The target is a winged helix-turn-helix domain-containing protein from Candidatus Altarchaeota: MDISSETGTTAGKVYSLLESQESREARLSEVKKQVGGRYVDYALGWLLRENKISIESRGKTSIVRLN

The starting binder is a nanobody (VHH), numbered sequentially along its chain: QVQLQESGGGLVQAGGSLRLSCAASGTSESPAIMGWYRQAPGKEREFVATIGLYGRTKYADSVKGRFTISRDNAKNTVYLQMNSLKPEDTAVYYCAVTFNFFARAFGEDAYWGQGTQVTVSS

Backbone model:
Amino acid sequence: MDISSETGTTAGKVYSLLESQESREARLSEVKKQVGGRYVDYALGWLLRENKISIESRGKTSIVRLN
Amino acid sequence: QVQLQESGGGLVQAGGSLRLSCAASGTSESPAIMGWYRQAPGKEREFVATIGLYGRTKYADSVKGRFTISRDNAKNTVYLQMNSLKPEDTAVYYCAVTFNFFARAFGEDAYWGQGTQVTVSS
Repeated sequence: MDISSETGTTAGKVYSLLESQESREARLSEVKKQVGGRYVDYALGWLLRENKISIESRGKTSIVRLN
Repeated sequence: QVQLQESGGGLVQAGGSLRLSCAASGTSESPAIMGWYRQAPGKEREFVATIGLYGRTKYADSVKGRFTISRDNAKNTVYLQMNSLKPEDTAVYYCAVTFNFFARAFGEDAYWGQGTQVTVSS
């Protein structure tokens, strides 16, 4: 699977994980742990650019939320 | 080539229970959404339940509280526990999966099983 396809799949998994949460949000560390994969940062960047998620930094912790 | 194998159907008395299983093979990827639809003779195929990769479930109103969907991602298998069965639950039950994480319903990119008969006698 090439980088583009793997990044797209990883983005779908991030989206699906957040959608499964009642709050529609999760810690960035938890997203990376549960979704995994070598292109998770690329997937997050794509979702950010598409305005599908927001990321808020709170000190040492970042929160990823579905828009 | 993705293939779906349903099992667990049969004849049961009203009030009884059945557990359906559907295994997805021919893929190393976990399906984004797995689910069950049913079709009674002369009627349109009807949504029953779906479950996402991370456990989000949806149910038709007619089965809420009686049916429970679950999945085992290691086996790419979805289950439907059907309790308190009624004659109106009689139908062919179809398993479906999609690998489209952004899908809201099973469309052209979905894979469907051949179906398993569930018959509930009064």

The site centres on a helical stretch of the target from G8 to S20, with Q34, V35, W46, L47 and loop residue K52 nearby. At the outset, the binder's CDR2 sets L53 against target K13, Y54 against K13, S16 and L17, and R56 against E19 and S20. In CDR3, F101 covers target G12, K13 and S16, while F102 meets G12 and Y15.

All structures and binding outcomes here are predicted by computer, and none is measured. Each round makes swaps in the reference, the best design so far.

## Round 1

What does R56Y+F101Y do? Predicted affinity falls, and the starting design stays the reference. Binder R56 reaches target E19 and S20, and F101 lies over G12, K13 and S16, but the two tyrosines yield no reliable bound structure. Either the lost charge or the added ring hydroxyl might be responsible.

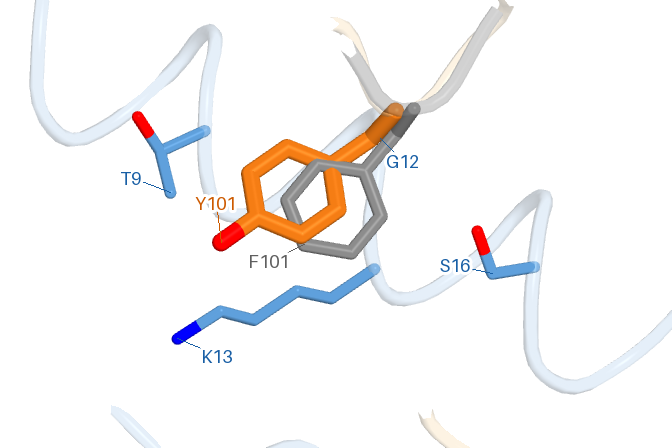
F101Y beside target T9, G12, K13 and S16, with the old side chain gray, the new one orange and target residues blue. These views use one predicted model apiece and draw its polar contacts as dashes; a bond that most other predictions lack is treated as absent in the text.

## Round 2

How does Y54H+F101Q fare? It comes out behind in the prediction and is dropped. Two large binder rings flanking target K13 give way to more polar side chains, and the binder can no longer be placed with confidence. Lost hydrophobic surface is a plausible cause, though the swaps cannot be separated here.

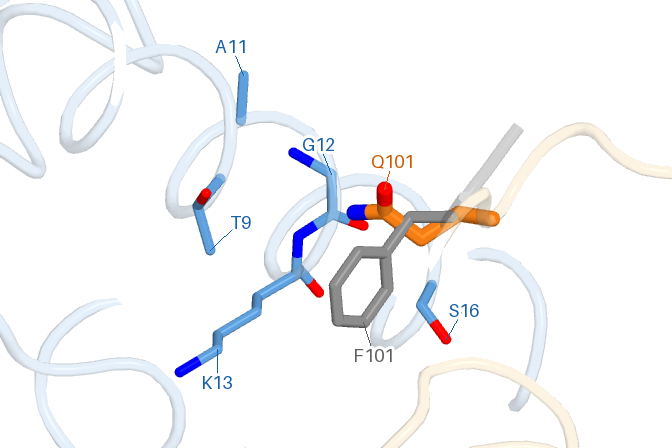
F101Q, laid onto the earlier pose, near target T9, G12, K13 and S16.

## Round 3

What about E29Y+L53G? Predicted affinity falls, so neither swap is kept. Binder E29, in CDR1, only grazes target M1, while L53 rests against K13. The variant has no dependable pose. Glycine removes the leucine side chain and may loosen CDR2, but the new tyrosine could also matter.

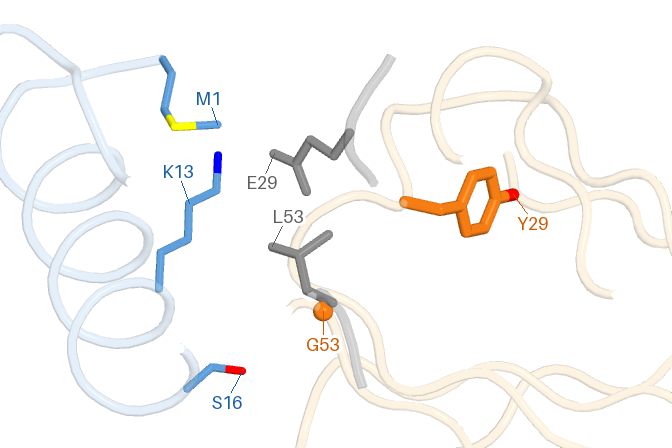
L53G+E29Y, laid onto the earlier pose, with target M1, K13 and S16.

## Round 4

What happens with F102W? Predicted affinity rises, and this becomes the reference. Binder F102 touches target G12 and Y15; tryptophan keeps both and extends to A11, W46 and K52. Neighbouring F101 also picks up T9. Because G12 has no side chain, it probably leaves room for a broad ring to lie close to the helix.

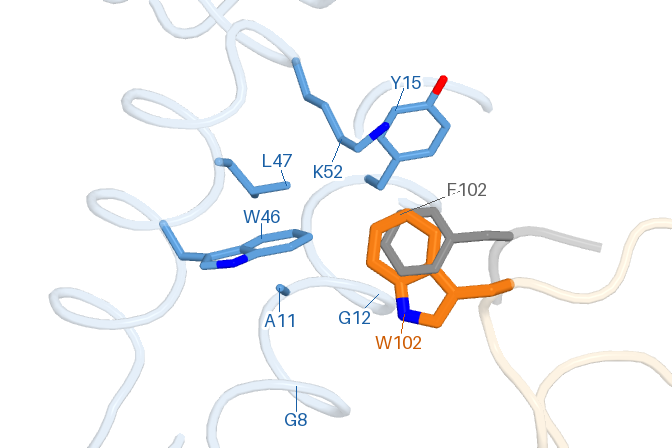
F102W among target A11, G12, Y15, W46 and K52.

## Round 5

Does G52N change the picture? Predicted affinity holds about level, and the swap is not adopted. Binder G52 has no lasting contact, whereas asparagine hydrogen-bonds to target S20, and the F101 backbone gains a bond to S16. Such bonds may only just repay the cost of displacing water.

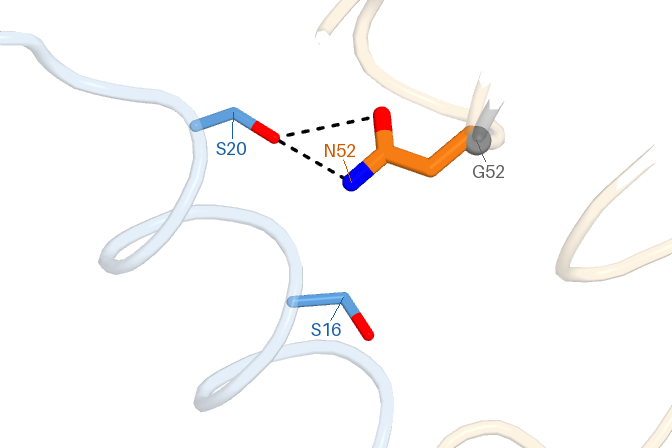
G52N next to target S16 and S20.

## Round 6

What follows from R56Q? The prediction is essentially unchanged, so arginine stays. In the reference, binder R56 lies along target E19 and S20 and forms a salt bridge with E19. Glutamine keeps only the S20 contact, suggesting that this charge pair contributes little here.

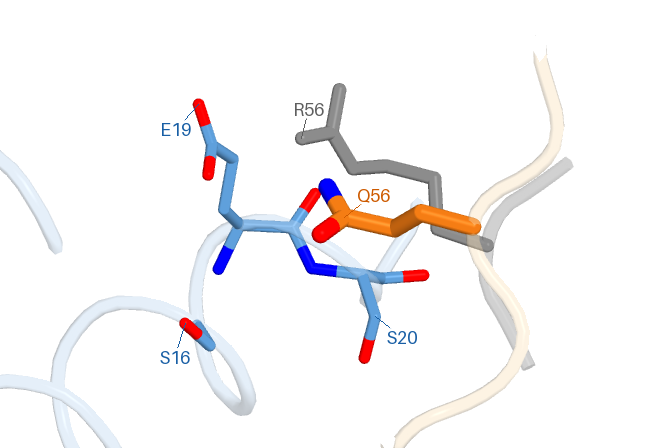
R56Q near target S16, E19 and S20.

## Round 7

How does Y54H do alone? It comes out far behind in the prediction and is discarded. Binder Y54 spans target K13, S16 and L17, while the histidine variant finds no convincing pose. A smaller, more polar ring probably covers the leucine and the lysine's carbon chain less well.

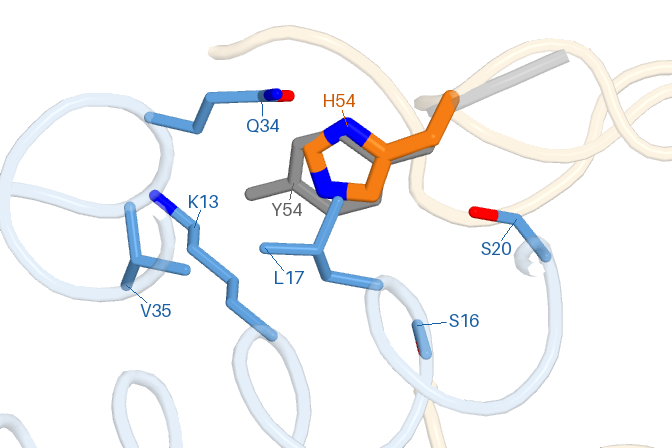
Y54H, laid onto the earlier pose, facing target K13, S16 and L17.

## Round 8

And Y54F? It roughly ties in the prediction, leaving the reference as it is. Phenylalanine preserves the contacts with target K13, S16 and L17, though binder R56 no longer leans on E19. The six-membered ring appears to do the work, with the hydroxyl dispensable.

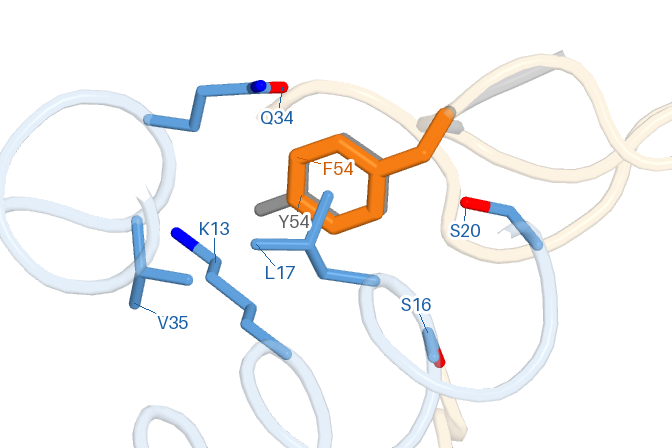
Y54F facing target K13, S16 and L17.

## Round 9

What does G52N+F101T bring? The pair comes out ahead in the prediction, and both swaps are carried forward. Binder N52 again bonds to target S20. T101 keeps phenylalanine's contacts with G12 and K13, replaces packing against T9 with a hydrogen bond to its backbone, and bonds to S16 through its own backbone. Binder W102 gains a bond to the G8 backbone.

Since G52N alone makes little difference, threonine seems to matter, possibly in concert with asparagine. Its short side chain may let CDR3 settle closer to the helix.

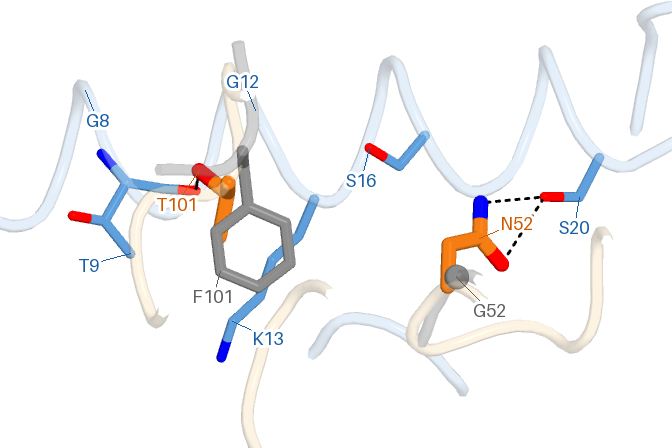
G52N+F101T along target G8, T9, G12, K13, S16 and S20.

## Round 10

Where does I33L lead? Predicted affinity rises, making this the new reference. Neither isoleucine nor leucine at this CDR1 position keeps contact with the target, but binder R104 gains a hydrogen bond to target S16. Moving the side chain's branch point may help position CDR3, although the contacts do not show how.

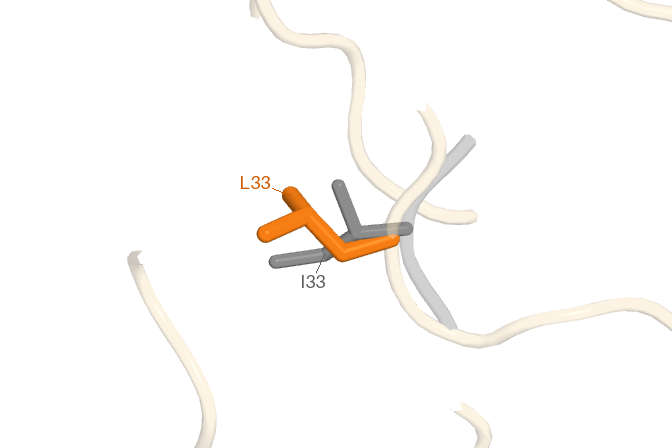
I33L, with no target residue close enough to draw.

## Round 11

What is the effect of R56Y+R104K? Predicted affinity falls sharply, and both arginines are retained. Binder Y56 still touches target E19 and S20 but loses the bond R56 now makes to the E19 backbone. K104 keeps the salt bridge to E19 but not the bond to S16. Binder N52 also lets go of S20, while W102 gains contact with target K52. The lost hydrogen bonds may explain the drop, but neither swap is isolated.

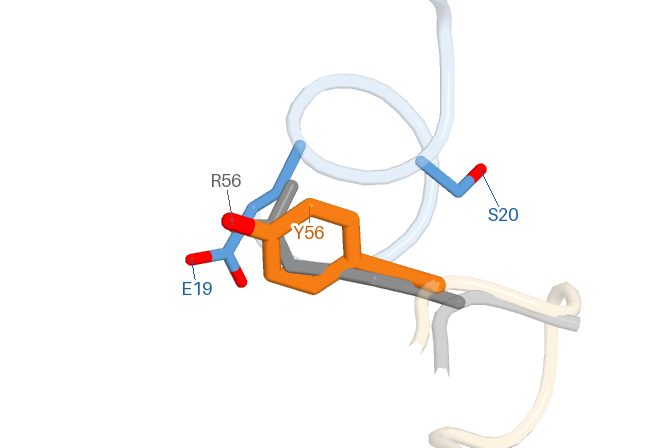
R56Y beside target E19 and S20.

## Round 12

How does Y54V+R56L turn out? It lands far behind in the prediction and is set aside, with no trustworthy pose. Valine is probably too short to cover target K13, S16 and L17 as tyrosine does, and leucine's side chain cannot replace arginine's bond to the E19 backbone. Either loss could contribute.

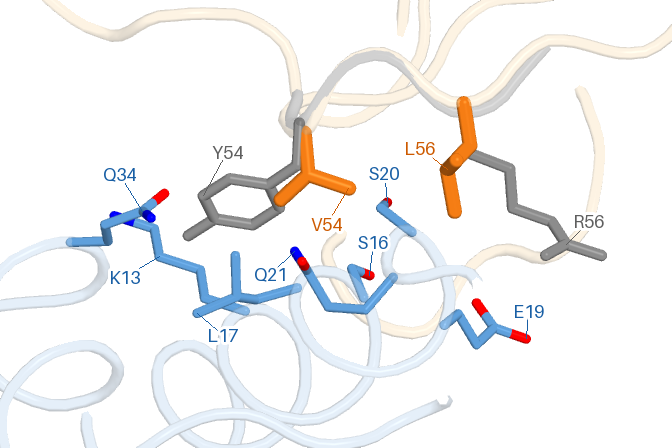
Y54V+R56L, laid onto the earlier pose, with target K13, S16, L17, E19 and S20.

## Round 13

What comes of Y54E+T101G? Predicted affinity falls steeply, and the reference stands. The bound arrangement becomes uncertain. Glutamate might in principle pair with target K13, but it removes the ring that covers L17. Glycine meanwhile strips away the side chain at T9, G12 and K13, so both changes are suspect.

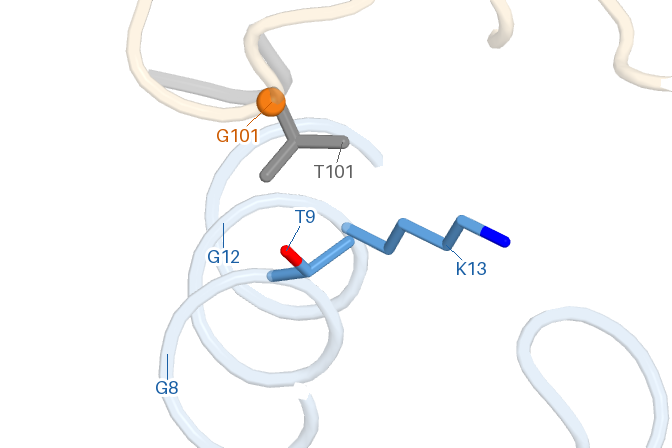
T101G, laid onto the earlier pose, by target G8, T9, G12 and K13.

## Round 14

What if T101F+W102F restores the original rings? The variant comes out well behind in the prediction and is not kept. Binder F101 touches target T9, G12 and K13 and retains the backbone bond to S16, but lacks threonine's bond to T9. F102 covers A11, G12 and Y15, yet loses tryptophan's G8 bond and L47 contact. Binder R104 also releases S16. Packing alone seems a poor substitute for these hydrogen bonds.

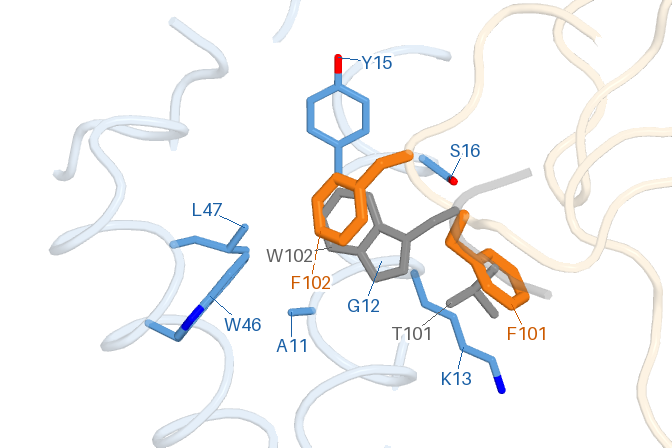
T101F+W102F against target A11, G12, K13, Y15, S16 and L47.

## Round 15

What does R56L+R104F give? Predicted affinity falls a long way, and the swaps are dropped. Both binder arginines engage target E19, and R104 also bonds to S16. With two hydrophobic replacements, no credible pose emerges, perhaps because this polar end of the site is left without partners.

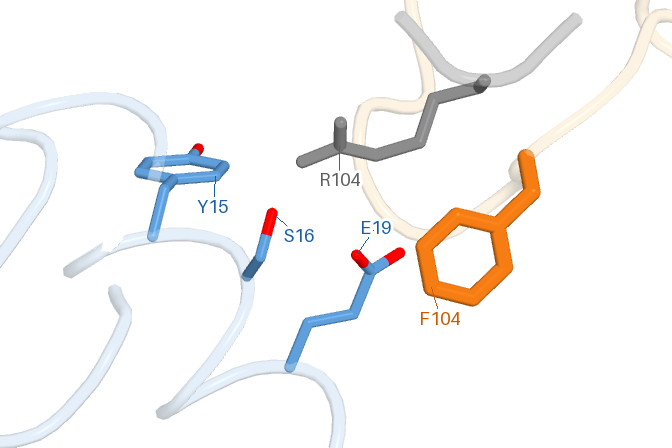
R104F near target Y15, S16 and E19.

## Round 16

How about L53Q+R104I? It finishes far behind in the prediction, so the reference is unchanged. Binder position 53 only brushes target K13, whether leucine or glutamine. I104 loses the S16 bond and E19 salt bridge without making any steady contact, and R56 loses its bond to the E19 backbone. The contacts point toward position 104, though that swap is not tested alone.

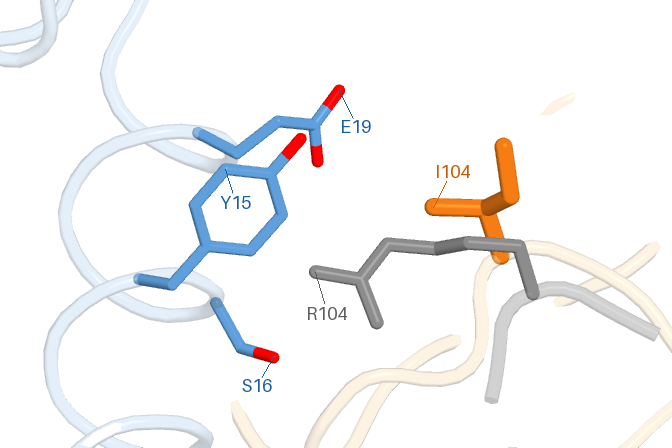
R104I near target Y15, S16 and E19.

## Round 17

What happens under Y54R? Predicted affinity falls heavily, and tyrosine stays. The binder's contacts with target K13, S16 and L17 give way to an unresolved pose. Arginine brings a flexible, positive side chain near a lysine, and presumably lacks the hydrophobic face that tyrosine and phenylalanine share.

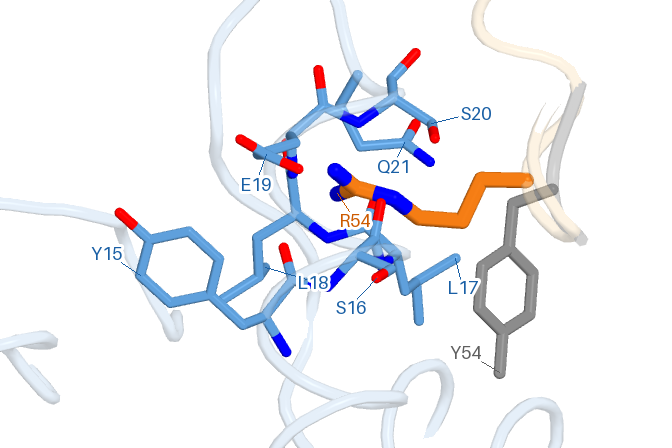
Y54R, laid onto the earlier pose, near target S16, L17, E19 and S20.

## Round 18

Does T101V make a difference? It comes out far behind in the prediction, and threonine is kept. Valine has nearly the same shape, with a methyl in place of the hydroxyl. It touches target T9, G12 and K13, but the bonds to T9 and S16 vanish. Binder W102 also loses L47, and R104 loses S16. The hydroxyl thus appears to help seat the whole loop.

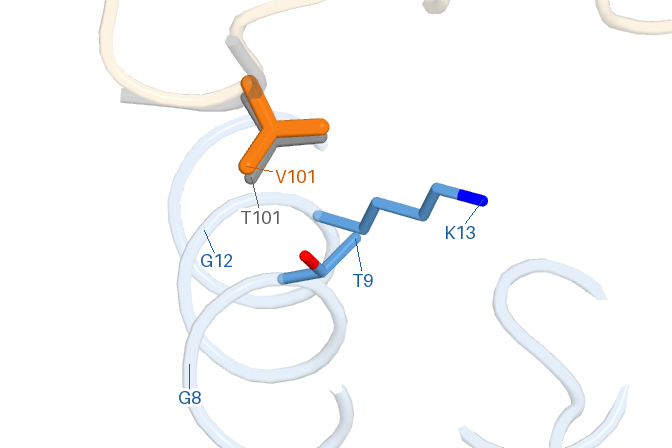
T101V beside target G8, T9, G12 and K13.

## Round 19

What results from N52G+T101R? Predicted affinity falls markedly, and neither swap is taken up. No firm placement is found. Glycine gives up the binder's bond to target S20, while arginine puts a long, charged chain where threonine fits against T9, G12 and K13. Crowding or repulsion from K13 is plausible, but the two effects remain entangled.

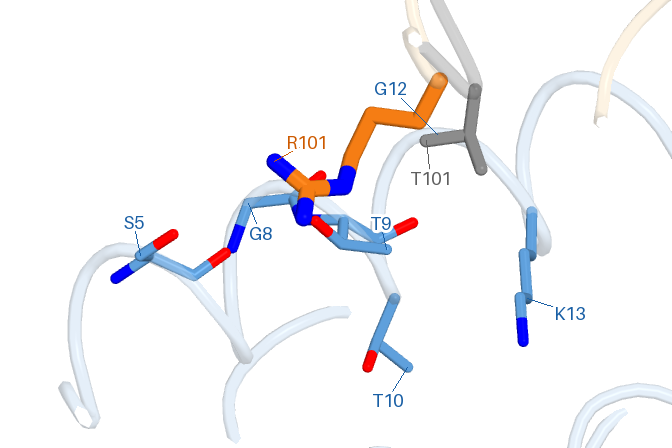
T101R, laid onto the earlier pose, among target G8, T9, G12 and K13.

## The best design

The design from round 10, I33L+G52N+F101T+F102W, comes out far ahead of the start in the prediction, with moderate confidence in its modelled interface: QVQLQESGGGLVQAGGSLRLSCAASGTSESPALMGWYRQAPGKEREFVATINLYGRTKYADSVKGRFTISRDNAKNTVYLQMNSLKPEDTAVYYCAVTFNTWARAFGEDAYWGQGTQVTVSS

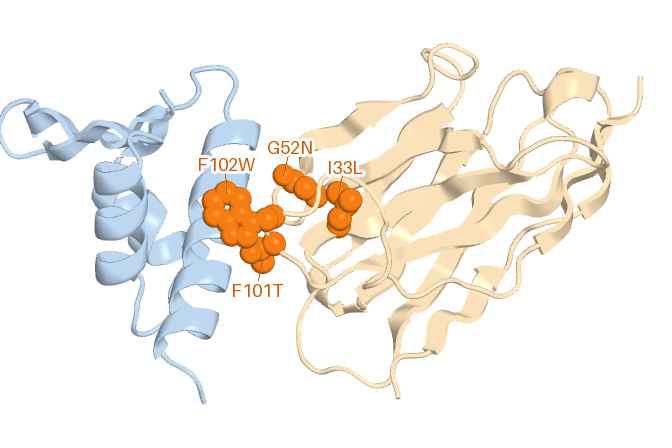
The final complex, with the target pale blue, the binder pale orange and the changed side chains as orange spheres.

## What this target wants

The predictions favor a binder that follows the G8 to S20 helix with two rings and several hydrogen bonds. Binder position 54 needs a six-membered aromatic ring, tyrosine or phenylalanine, over target K13, S16 and L17. Position 102 favors tryptophan, which covers A11, G12, Y15 and L47 and bonds to the G8 backbone. Position 101 favors threonine, small and able to bond to the T9 backbone.

At the polar end, binder R104 engages target S16 and E19, and N52 bonds to S20, although the separate value of each is unproven. R56 also contacts E19 and S20, but glutamine does about as well there in an earlier design. Away from the target, leucine is preferred to isoleucine at binder position 33.

The predictions argue against histidine or arginine at binder position 54 and valine at 101. Less certainly, because these swaps come only in pairs, they discourage valine or glutamate at 54, glycine or bulky replacements at 101, hydrophobic residues at 56, and replacing R104.